# Substitutions in a nanobody against a C_GCAxxG_C_C family protein

The nanobody covered a patch of loops and helices on its target, a C_GCAxxG_C_C family protein from Eubacteriales. One loop presented glycines and methionines, another mixed aliphatic and polar residues, and the adjoining helices supplied both positive and negative charges.

Target sequence: MKSIEERVAEIKDKHTRGYNCAQIVLCSYAEELGIDEETLFRISEGFGAGMGGMMQTCGAVTAMFMALGLANSSGDLQACDTKPQTMKKVRELAAEFEKKNGSIVCRELKGIDTGKVLRSCDGCIEDSIRILGEYLLDD

Starting nanobody: QVQLVESGGGLVQPRGSLRLSCAASGFIFSIEAMSWYRQAPGKEREMVSTIITMTGETNYSDSVKGRFTISRDNAKNTVYLHMNSLKPEDTAVYYCNAVTWDGYPWGQGTQVTVSS

The predicted pose of the binder on its target:
């Protein structure tokens, strides 16, 4: 099982190989999520660059949300009973990211309208790996 | 690493037109947006226009809306700023900038002077 630092060290290589920010974050925790990396790679593909390049919610942040669903949801299709707890964790991790960086929106983070960059893309990926890892790895 | 080189600046009369070019080279696959900024003497650098690589969405400062148009030629990895109805207030050094995965490279700038 890789340390958080080992996962962060892989960001540049994976990005250069063609992973987007959401794929890097989500695939980093495939073992902990109990899902094969290929499946995580595919399901997260559309979330890069703020969802399909629209620069809305940051892909690294939405990857955290997908991971929280996998880690926290009961998957009980009859009871449908874990949504409040899952969504509460989403708000908590989103708030932690936002407290550190000032936004969860790709456009704002990259300074598209203001010229004031809040955090680089690779920085957003790193921050999300760390925040998610604190939740998943019990370190 | 991404390098940016601007060209096309010069001296132009009021209400004239000019086209600036910004050629990108290096690791261009990491470019998510390209922008034009300008800096007049004694003033802070200000955003002029931005184009998002993937969607082609454009954004303009209020001072240039309706007069300037940003466009991108993906085959040449070049962004253009088409400036029309130029005013003496548009006199500045114009800089190209890119938002990349791990940085915000700048070009060296090109001077635009609108005679008064």
């Amino acid at each position: 099982m890789k340390s958080i630092e080992e996962r962060v060290a892989e960001i540049k290589d994976k990005h250069t190989r063609g992973y987007n920010c959401a794929q890097i974050v989500l695939c980093s925790y495939a073992e902990e999520l109990g899902i094969d990396e290929e499946t995580l790679f595919r399901i997260s593909e559309g979330f890069g660059a703020g969802m399909g390049g629209m620069m809305q919610t940051c892909g690294a942040v939405t990857a955290m949300f997908m991971a929280l669903g996998l880690a926290n949801s009961s998957g009980d299709l009859q009871a449908c009973d874990t949504k409040p707890q899952t969504m509460k964790k989403v708000r908590e991790l989103a708030a932690e990211f936002e407290k550190k960086n000032g936004s969860i929106v790709c456009r704002e983070l990259k300074g598209i309208d203001t010229g004031k960059v809040l955090r680089s893309c690779d920085g957003c990926i790193e921050d999300s790996i760390r925040i998610l890892g604190e939740y998943l790895l019990d370190d | 690493q991404v390098q940016l080189v601007e060209s096309g600046g010069g001296l132009v009369q009021p209400r004239g037109s000019l086209r600036l070019s910004c050629a990108a080279s290096g690791f261009i696959f990491s470019i998510e947006a390209m922008s034009w900024y300008r800096q007049a003497p004694g003033k802070e650098r200000e955003m002029v226009s931005t184009i998002i690589t993937m969607t082609g969405e454009t954004n303009y400062s209020d001072s240039v809306k309706g007069r300037f148009t940003i466009s991108r030629d993906n085959a040449k990895n070049t962004v253009y700023l088409h400036m029309n109805s130029l005013k003496p207030e548009d006199t500045a050094v114009y800089y190209c900038n890119a938002v990349t995965w791990d940085g915000y490279p700048w070009g060296q700038g090109t001077q635009v002077t609108v005679s008064s």

All structures and outcomes here were computed, and none was measured. Numbering is sequential along each chain and follows no antibody scheme.

In the starting model, binder Glu32 and Glu57 formed salt bridges with target Lys110 and Arg107, respectively, and binder Asn59 hydrogen-bonded to target Asp113. Binder Thr50, Ile52 and Trp101 lay against target Ile112, Met55 and His15, in that order.

## Glu57Asp and Tyr104His

With Glu57Asp and Tyr104His, the complex was predicted to be about as stable as before. Shortening the CDR2 acid removed its salt bridge with target Arg107, while histidine kept tyrosine's CDR3 contact with target Val117. New contacts with target Gly115 and Ile112 may have offset the loss. The starting design remained the parent, the best design so far.

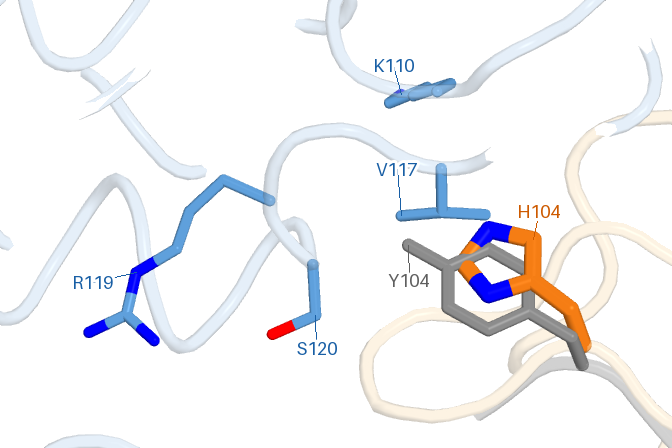
Tyr104His is shown near target Lys110 and Val117, with the old side chain gray, the new one orange and target residues blue. Each close-up shows one of several predicted models, with close polar atoms joined by dashes; a bond that most other predictions lack is treated as absent in the text.

## Met54Leu and Tyr104His

Modeling Met54Leu with Tyr104His appeared to leave binding essentially unaffected. In CDR2, methionine had rested on target Gly53, whereas the shorter, branched leucine only grazed target Gly52 and Gly53. Neighboring binder Thr55 took up the Gly53 contact, perhaps compensating, and His104 still met target Val117. Neither substitution was kept.

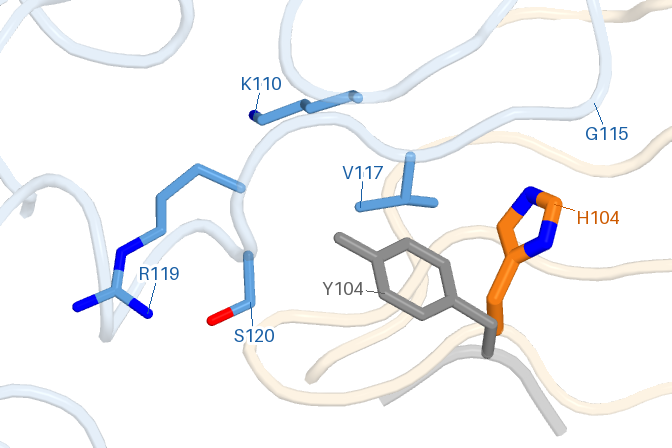
Tyr104His is shown with target Lys110, Gly115 and Val117.

## Gly103Thr and Tyr104Asp

The variant with Gly103Thr and Tyr104Asp was expected to bind about as tightly as the parent, which stayed. Binder position 103 made no lasting contact in either form. Aspartate still reached target Val117, suggesting that this contact did not require an aromatic ring.

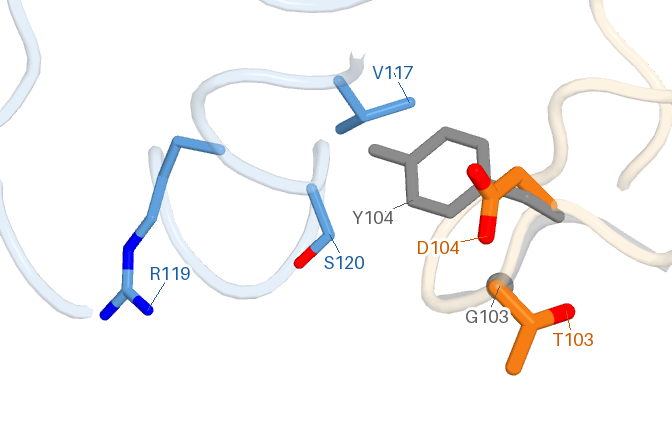
Gly103Thr and Tyr104Asp appear with target Val117, Arg119 and Ser120.

## Glu32Leu and Val99Ile

For Glu32Leu with Val99Ile, the predicted change in binding was negligible. In CDR1, leucine traded the salt bridge with target Lys110 for glancing contacts with target Ala49, Met55 and Cys121. Binder Ile99 stayed against Lys110, and its extra bulk may have helped make up for the missing charge pair. The parent was unchanged.

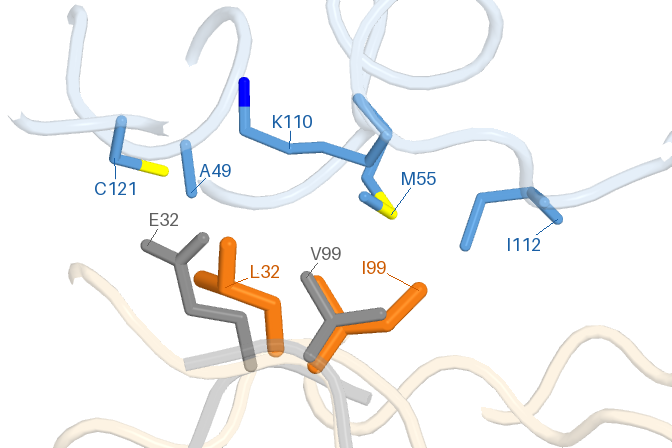
Glu32Leu and Val99Ile appear with target Ala49, Met55, Lys110 and Cys121.

## Ile52Asp and Tyr104Phe

Once the binder acquired Ile52Asp and Tyr104Phe, the modeled complex was far less stable, and both were dropped. No reliable pose emerged, so the new contacts were unknown. Isoleucine had lain against target Met55, where burying a carboxylate would be costly. That seemed the likelier cause, since binder position 104 had tolerated more drastic changes.

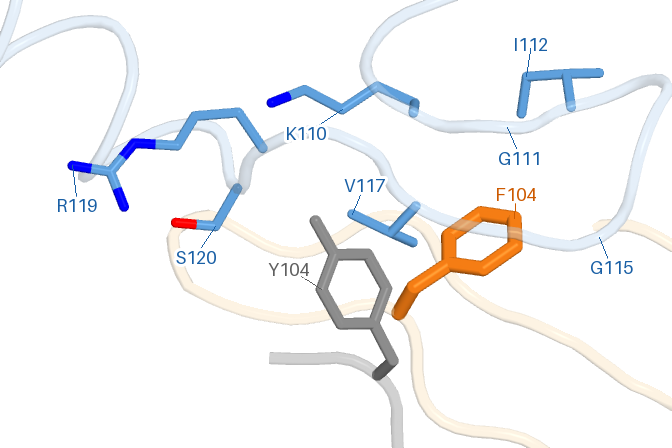
Tyr104Phe is shown with target Lys110, Ile112 and Val117.

## Thr50Ala and Asn59Asp

In the model, Thr50Ala with Asn59Asp appeared to impair binding severely, and the parent stood. The binder could not be placed with confidence. Alanine would offer target Ile112 less surface than threonine had, and aspartate would put a negative charge beside target Asp113, asparagine's hydrogen-bond partner. Either could have been responsible.

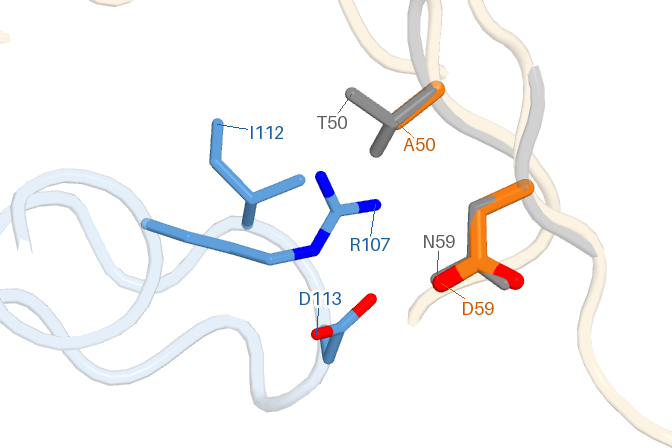
Thr50Ala and Asn59Asp are laid onto the parent's pose beside target Arg107, Ile112 and Asp113.

## Trp101Arg and Tyr104Gln

The variant carrying Trp101Arg and Tyr104Gln was predicted to bind about as well as the parent and was not kept. Arginine retained tryptophan's packing against target His15 and hydrogen-bonded to its backbone, but lacked the backbone bonds to target Cys121 and Asp122. Glutamine still met target Val117. Gains at target Met55, Ile112 and Thr114 may have balanced losses at target Thr16, Arg107 and Asp122.

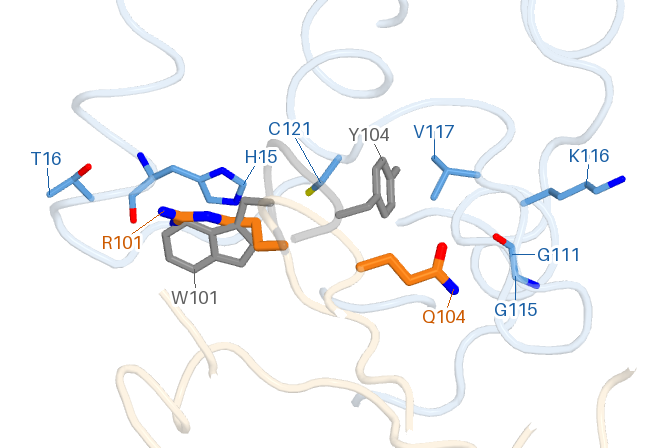
Trp101Arg and Tyr104Gln appear with target His15, Thr16, Val117 and Cys121.

## Ile28Thr and Tyr104His

For Ile28Thr with Tyr104His, the computed change in binding was a large increase, and this variant became the parent. Binder position 28 had no stable contact before or after, while His104 reached target Lys110 as well as Val117. Binder Phe29 replaced Phe27 against target Thr16, and binder Glu32 and Ala33 gained packing with target Met55 and Ile112, respectively. Trp101 lost its two backbone hydrogen bonds to the target.

Threonine may have let CDR1 settle differently, as Tyr104His had brought no gain in earlier pairs, but neither substitution was tested alone.

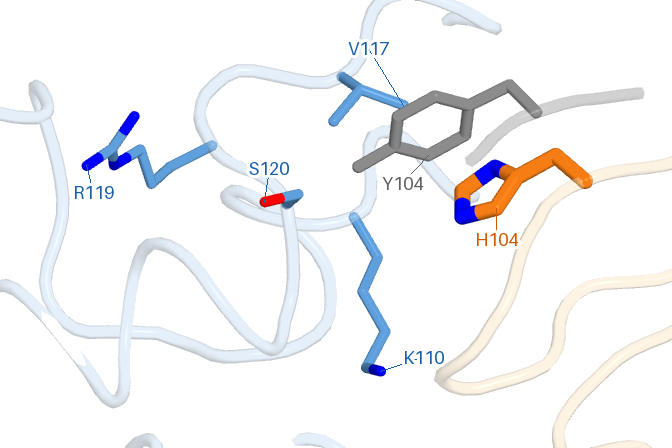
Tyr104His is shown with target Lys110, Val117, Arg119 and Ser120.

## Thr53Val and Glu57Asp

With Thr53Val and Glu57Asp, the complex was predicted to be much less stable, and neither was kept. Binder position 53 made no persistent contact either way, and aspartate again lost the bridge to target Arg107. The new CDR1 contacts also vanished. Because Glu57Asp had been tolerated earlier, losing the threonine hydroxyl may have disturbed CDR2, although the parent also differed.

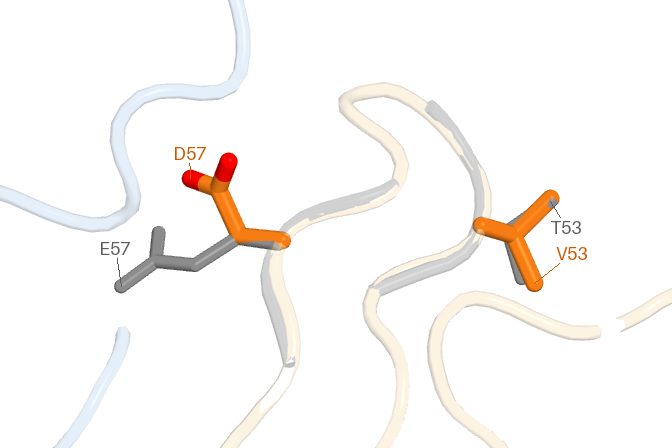
Thr53Val and Glu57Asp are shown with the parent laid onto the new pose and no target residue close enough to draw.

## Thr53Val and Met54Leu

Modeling Thr53Val with Met54Leu appeared to weaken binding greatly, leaving the parent in place. Valine again made no lasting contact, and leucine only brushed target Ala49, Gly52 and Gly53. Binder Phe29, Glu32 and Ala33 lost their packing, as in the previous variant. The repetition suggested an indirect effect of Thr53Val without isolating it.

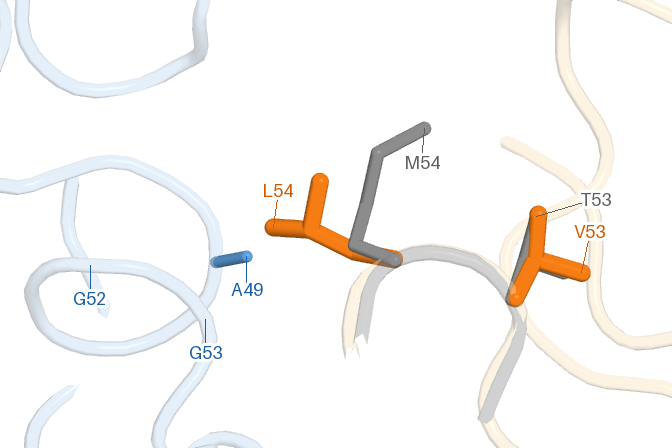
Thr53Val and Met54Leu appear with target Ala49, Gly52 and Gly53, the parent laid onto the new pose.

## Ile52Met and Asn59Ala

The variant with Ile52Met and Asn59Ala was expected to bind far less tightly than the parent and was discarded. Isoleucine had spanned target Met55 and Ile112, but the unbranched methionine held only Met55. Alanine lost the hydrogen bond to target Asp113 and scarcely reached target Arg107. Both changes plausibly loosened the hold on one target loop.

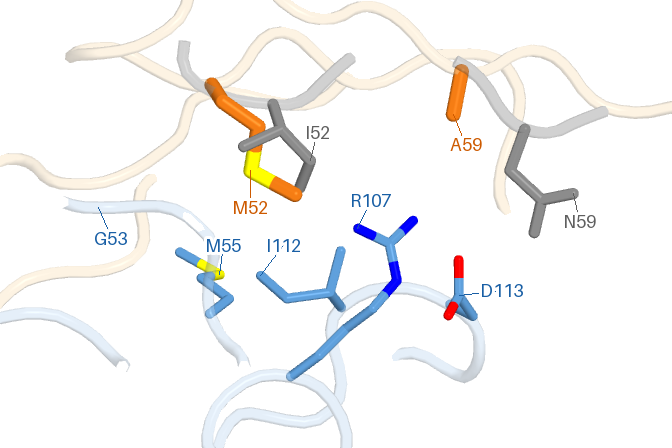
Ile52Met and Asn59Ala appear with target Met55, Arg107, Ile112 and Asp113.

## Phe29Leu and Glu32Gly

For Phe29Leu with Glu32Gly, predicted binding fell sharply, and the parent stayed. Leucine lost the aromatic ring's contact with target Thr16. Glycine gave up the salt bridge with target Lys110 and most of the contact with target Met55. Binder Asp102 also came near the like charge of target Asp122, possibly adding repulsion.

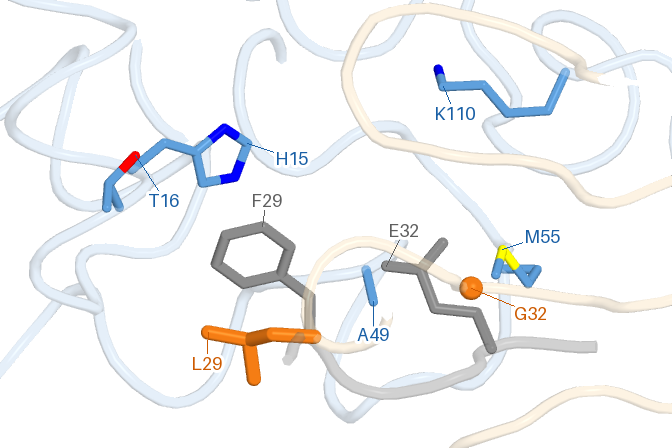
Phe29Leu and Glu32Gly appear with target Thr16, Met55 and Lys110.

## Glu32Val and Met54Ser

Given Glu32Val and Met54Ser, the modeled complex was much less stable, and both were dropped. Valine could not pair with target Lys110 and only skimmed target Met55, while serine hardly reached target Gly53. Packing against target Thr16 and Ile112 also diminished, suggesting that the smaller side chains loosened the wider interface.

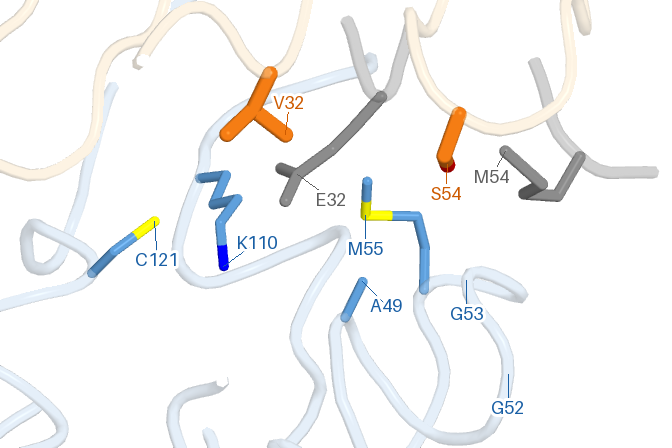
Glu32Val and Met54Ser appear with target Gly53, Met55 and Lys110.

## Glu32Lys and Ser35Gly

In the model, Glu32Lys with Ser35Gly appeared to impair binding severely, so the parent stood. There was no trustworthy pose to inspect. Reversing the charge facing target Lys110 would turn attraction into repulsion. Serine had only grazed target Ile112, though glycine could also have made the binder's backbone more flexible.

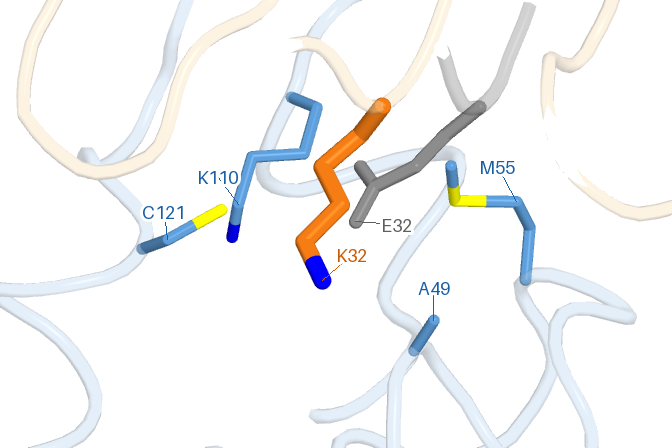
Glu32Lys is shown with target Ala49, Met55, Lys110 and Cys121.

## Met54Leu and Gly103Thr

The variant with Met54Leu and Gly103Thr was predicted to bind more tightly than the parent and replaced it. Leucine exchanged methionine's packing against target Gly53 for light contact with target Gly52 and Gly53, and binder position 103 still lacked a steady partner. Framework Tyr37 gained a hydrogen bond to the backbone of target Thr114. The substituted residues' own contacts did not explain the gain.

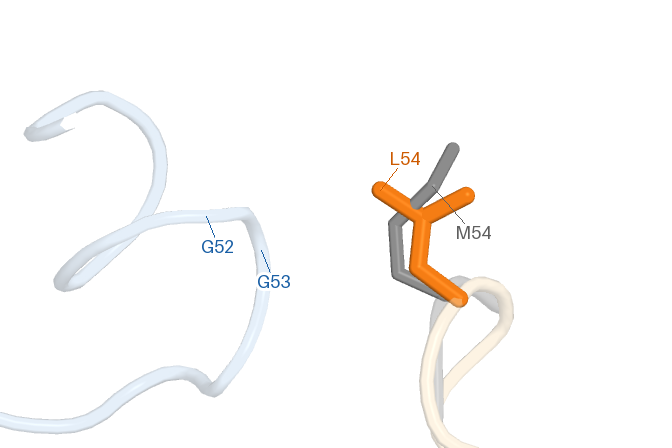
Met54Leu is shown beside target Gly52 and Gly53.

## Glu32Leu and Asn59Gly

For Glu32Leu with Asn59Gly, the computed change in binding was a large decrease, and neither was kept. Leucine lost target Lys110 and Met55, glycine lost target Asp113, and binder Ala33 and Ile52 left target Ile112. Glu32Leu had been tolerated alongside Val99Ile, so the cost may have come from losing asparagine or from the changed parent.

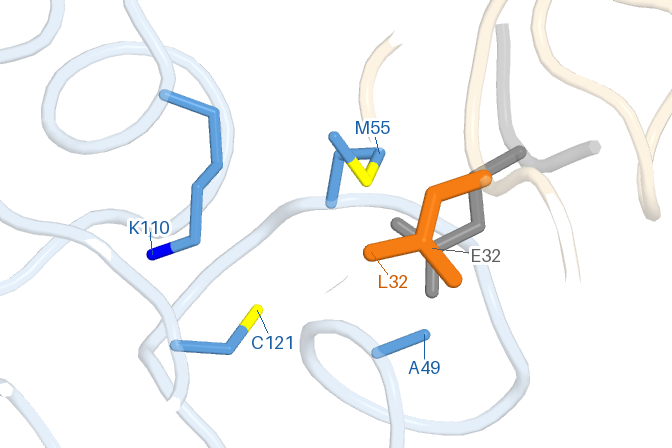
Glu32Leu is shown with target Ala49, Met55, Lys110 and Cys121.

## Phe29Ile and Trp101Met

With Phe29Ile and Trp101Met, the complex was predicted to be far less stable, and the parent stayed. Isoleucine lost target Thr16. Methionine kept target His15 and reached target Asn20, but gave up target Cys121 and Asp122, and binder His104 left target Lys110. The aliphatic replacements probably could not cover the same surface as the rings.

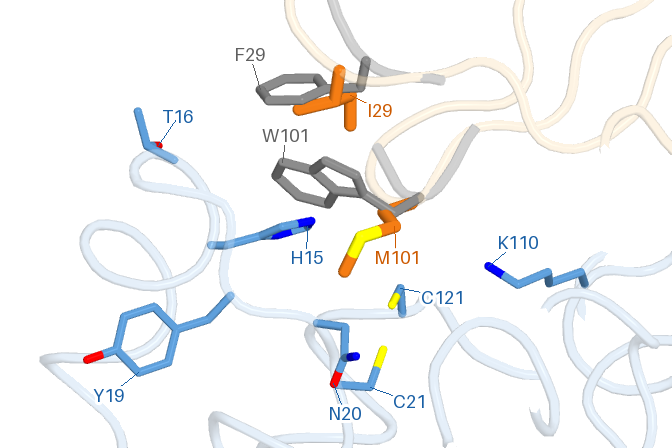
Phe29Ile and Trp101Met appear with target His15, Thr16, Asn20 and Cys121.

## Phe29Asn and Trp101Tyr

Modeling Phe29Asn with Trp101Tyr appeared to weaken binding, and neither was kept. Asparagine lost target Thr16, while tyrosine held target His15 and Cys121 but not Asp122. Keeping an aromatic ring at binder position 101 may explain why the setback was smaller than the previous one.

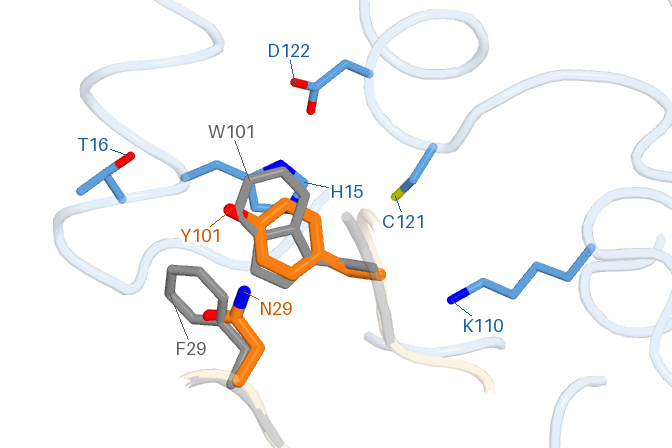
Phe29Asn and Trp101Tyr appear with target His15, Thr16, Cys121 and Asp122.

## Ile28Thr, Met54Leu, Gly103Thr and Tyr104His together

The best design carried these four substitutions. Its interface was modeled with confidence, and it was predicted to bind far better than the starting nanobody.

Final sequence: QVQLVESGGGLVQPRGSLRLSCAASGFTFSIEAMSWYRQAPGKEREMVSTIITLTGETNYSDSVKGRFTISRDNAKNTVYLHMNSLKPEDTAVYYCNAVTWDTHPWGQGTQVTVSS

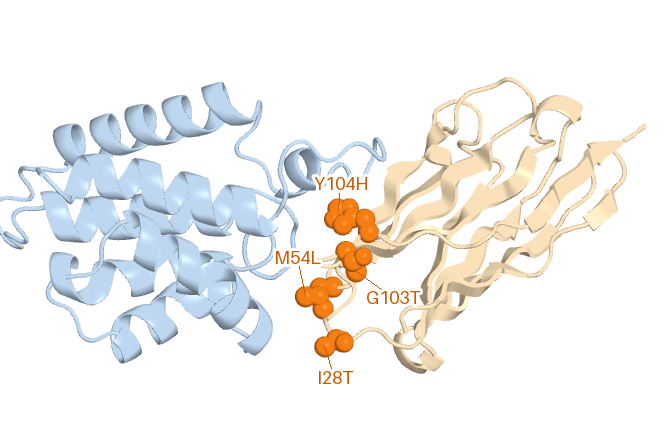
The whole final complex is shown with the target pale blue, the binder pale orange and the substituted side chains as orange spheres.

The predictions favored a firm hold on the target loop from Ile112 to Gly115. In the final model, the hydroxyl-bearing binder residues Tyr37 and Thr50 hydrogen-bonded to its backbone, the neutral amide of Asn59 paired with target Asp113, and the branched, nonpolar Ile52 spanned target Met55 and Ile112. They also favored an acid at binder position 32 facing target Lys110, and aromatic rings at 29 and 101 against target Thr16 and His15. Leucine at 32 and arginine at 101 were nevertheless tolerated in the starting design. Binder position 104 accepted varied side chains, with histidine able to reach target Lys110 and Val117, and the largest gain paired that histidine with threonine at 28.

The models disfavored variants with aspartate at binder position 52 or 59, lysine at 32, valine at 53, small residues at 32 or 59, or no ring at 29. Every variant carried two substitutions, so each of these preferences remained an inference.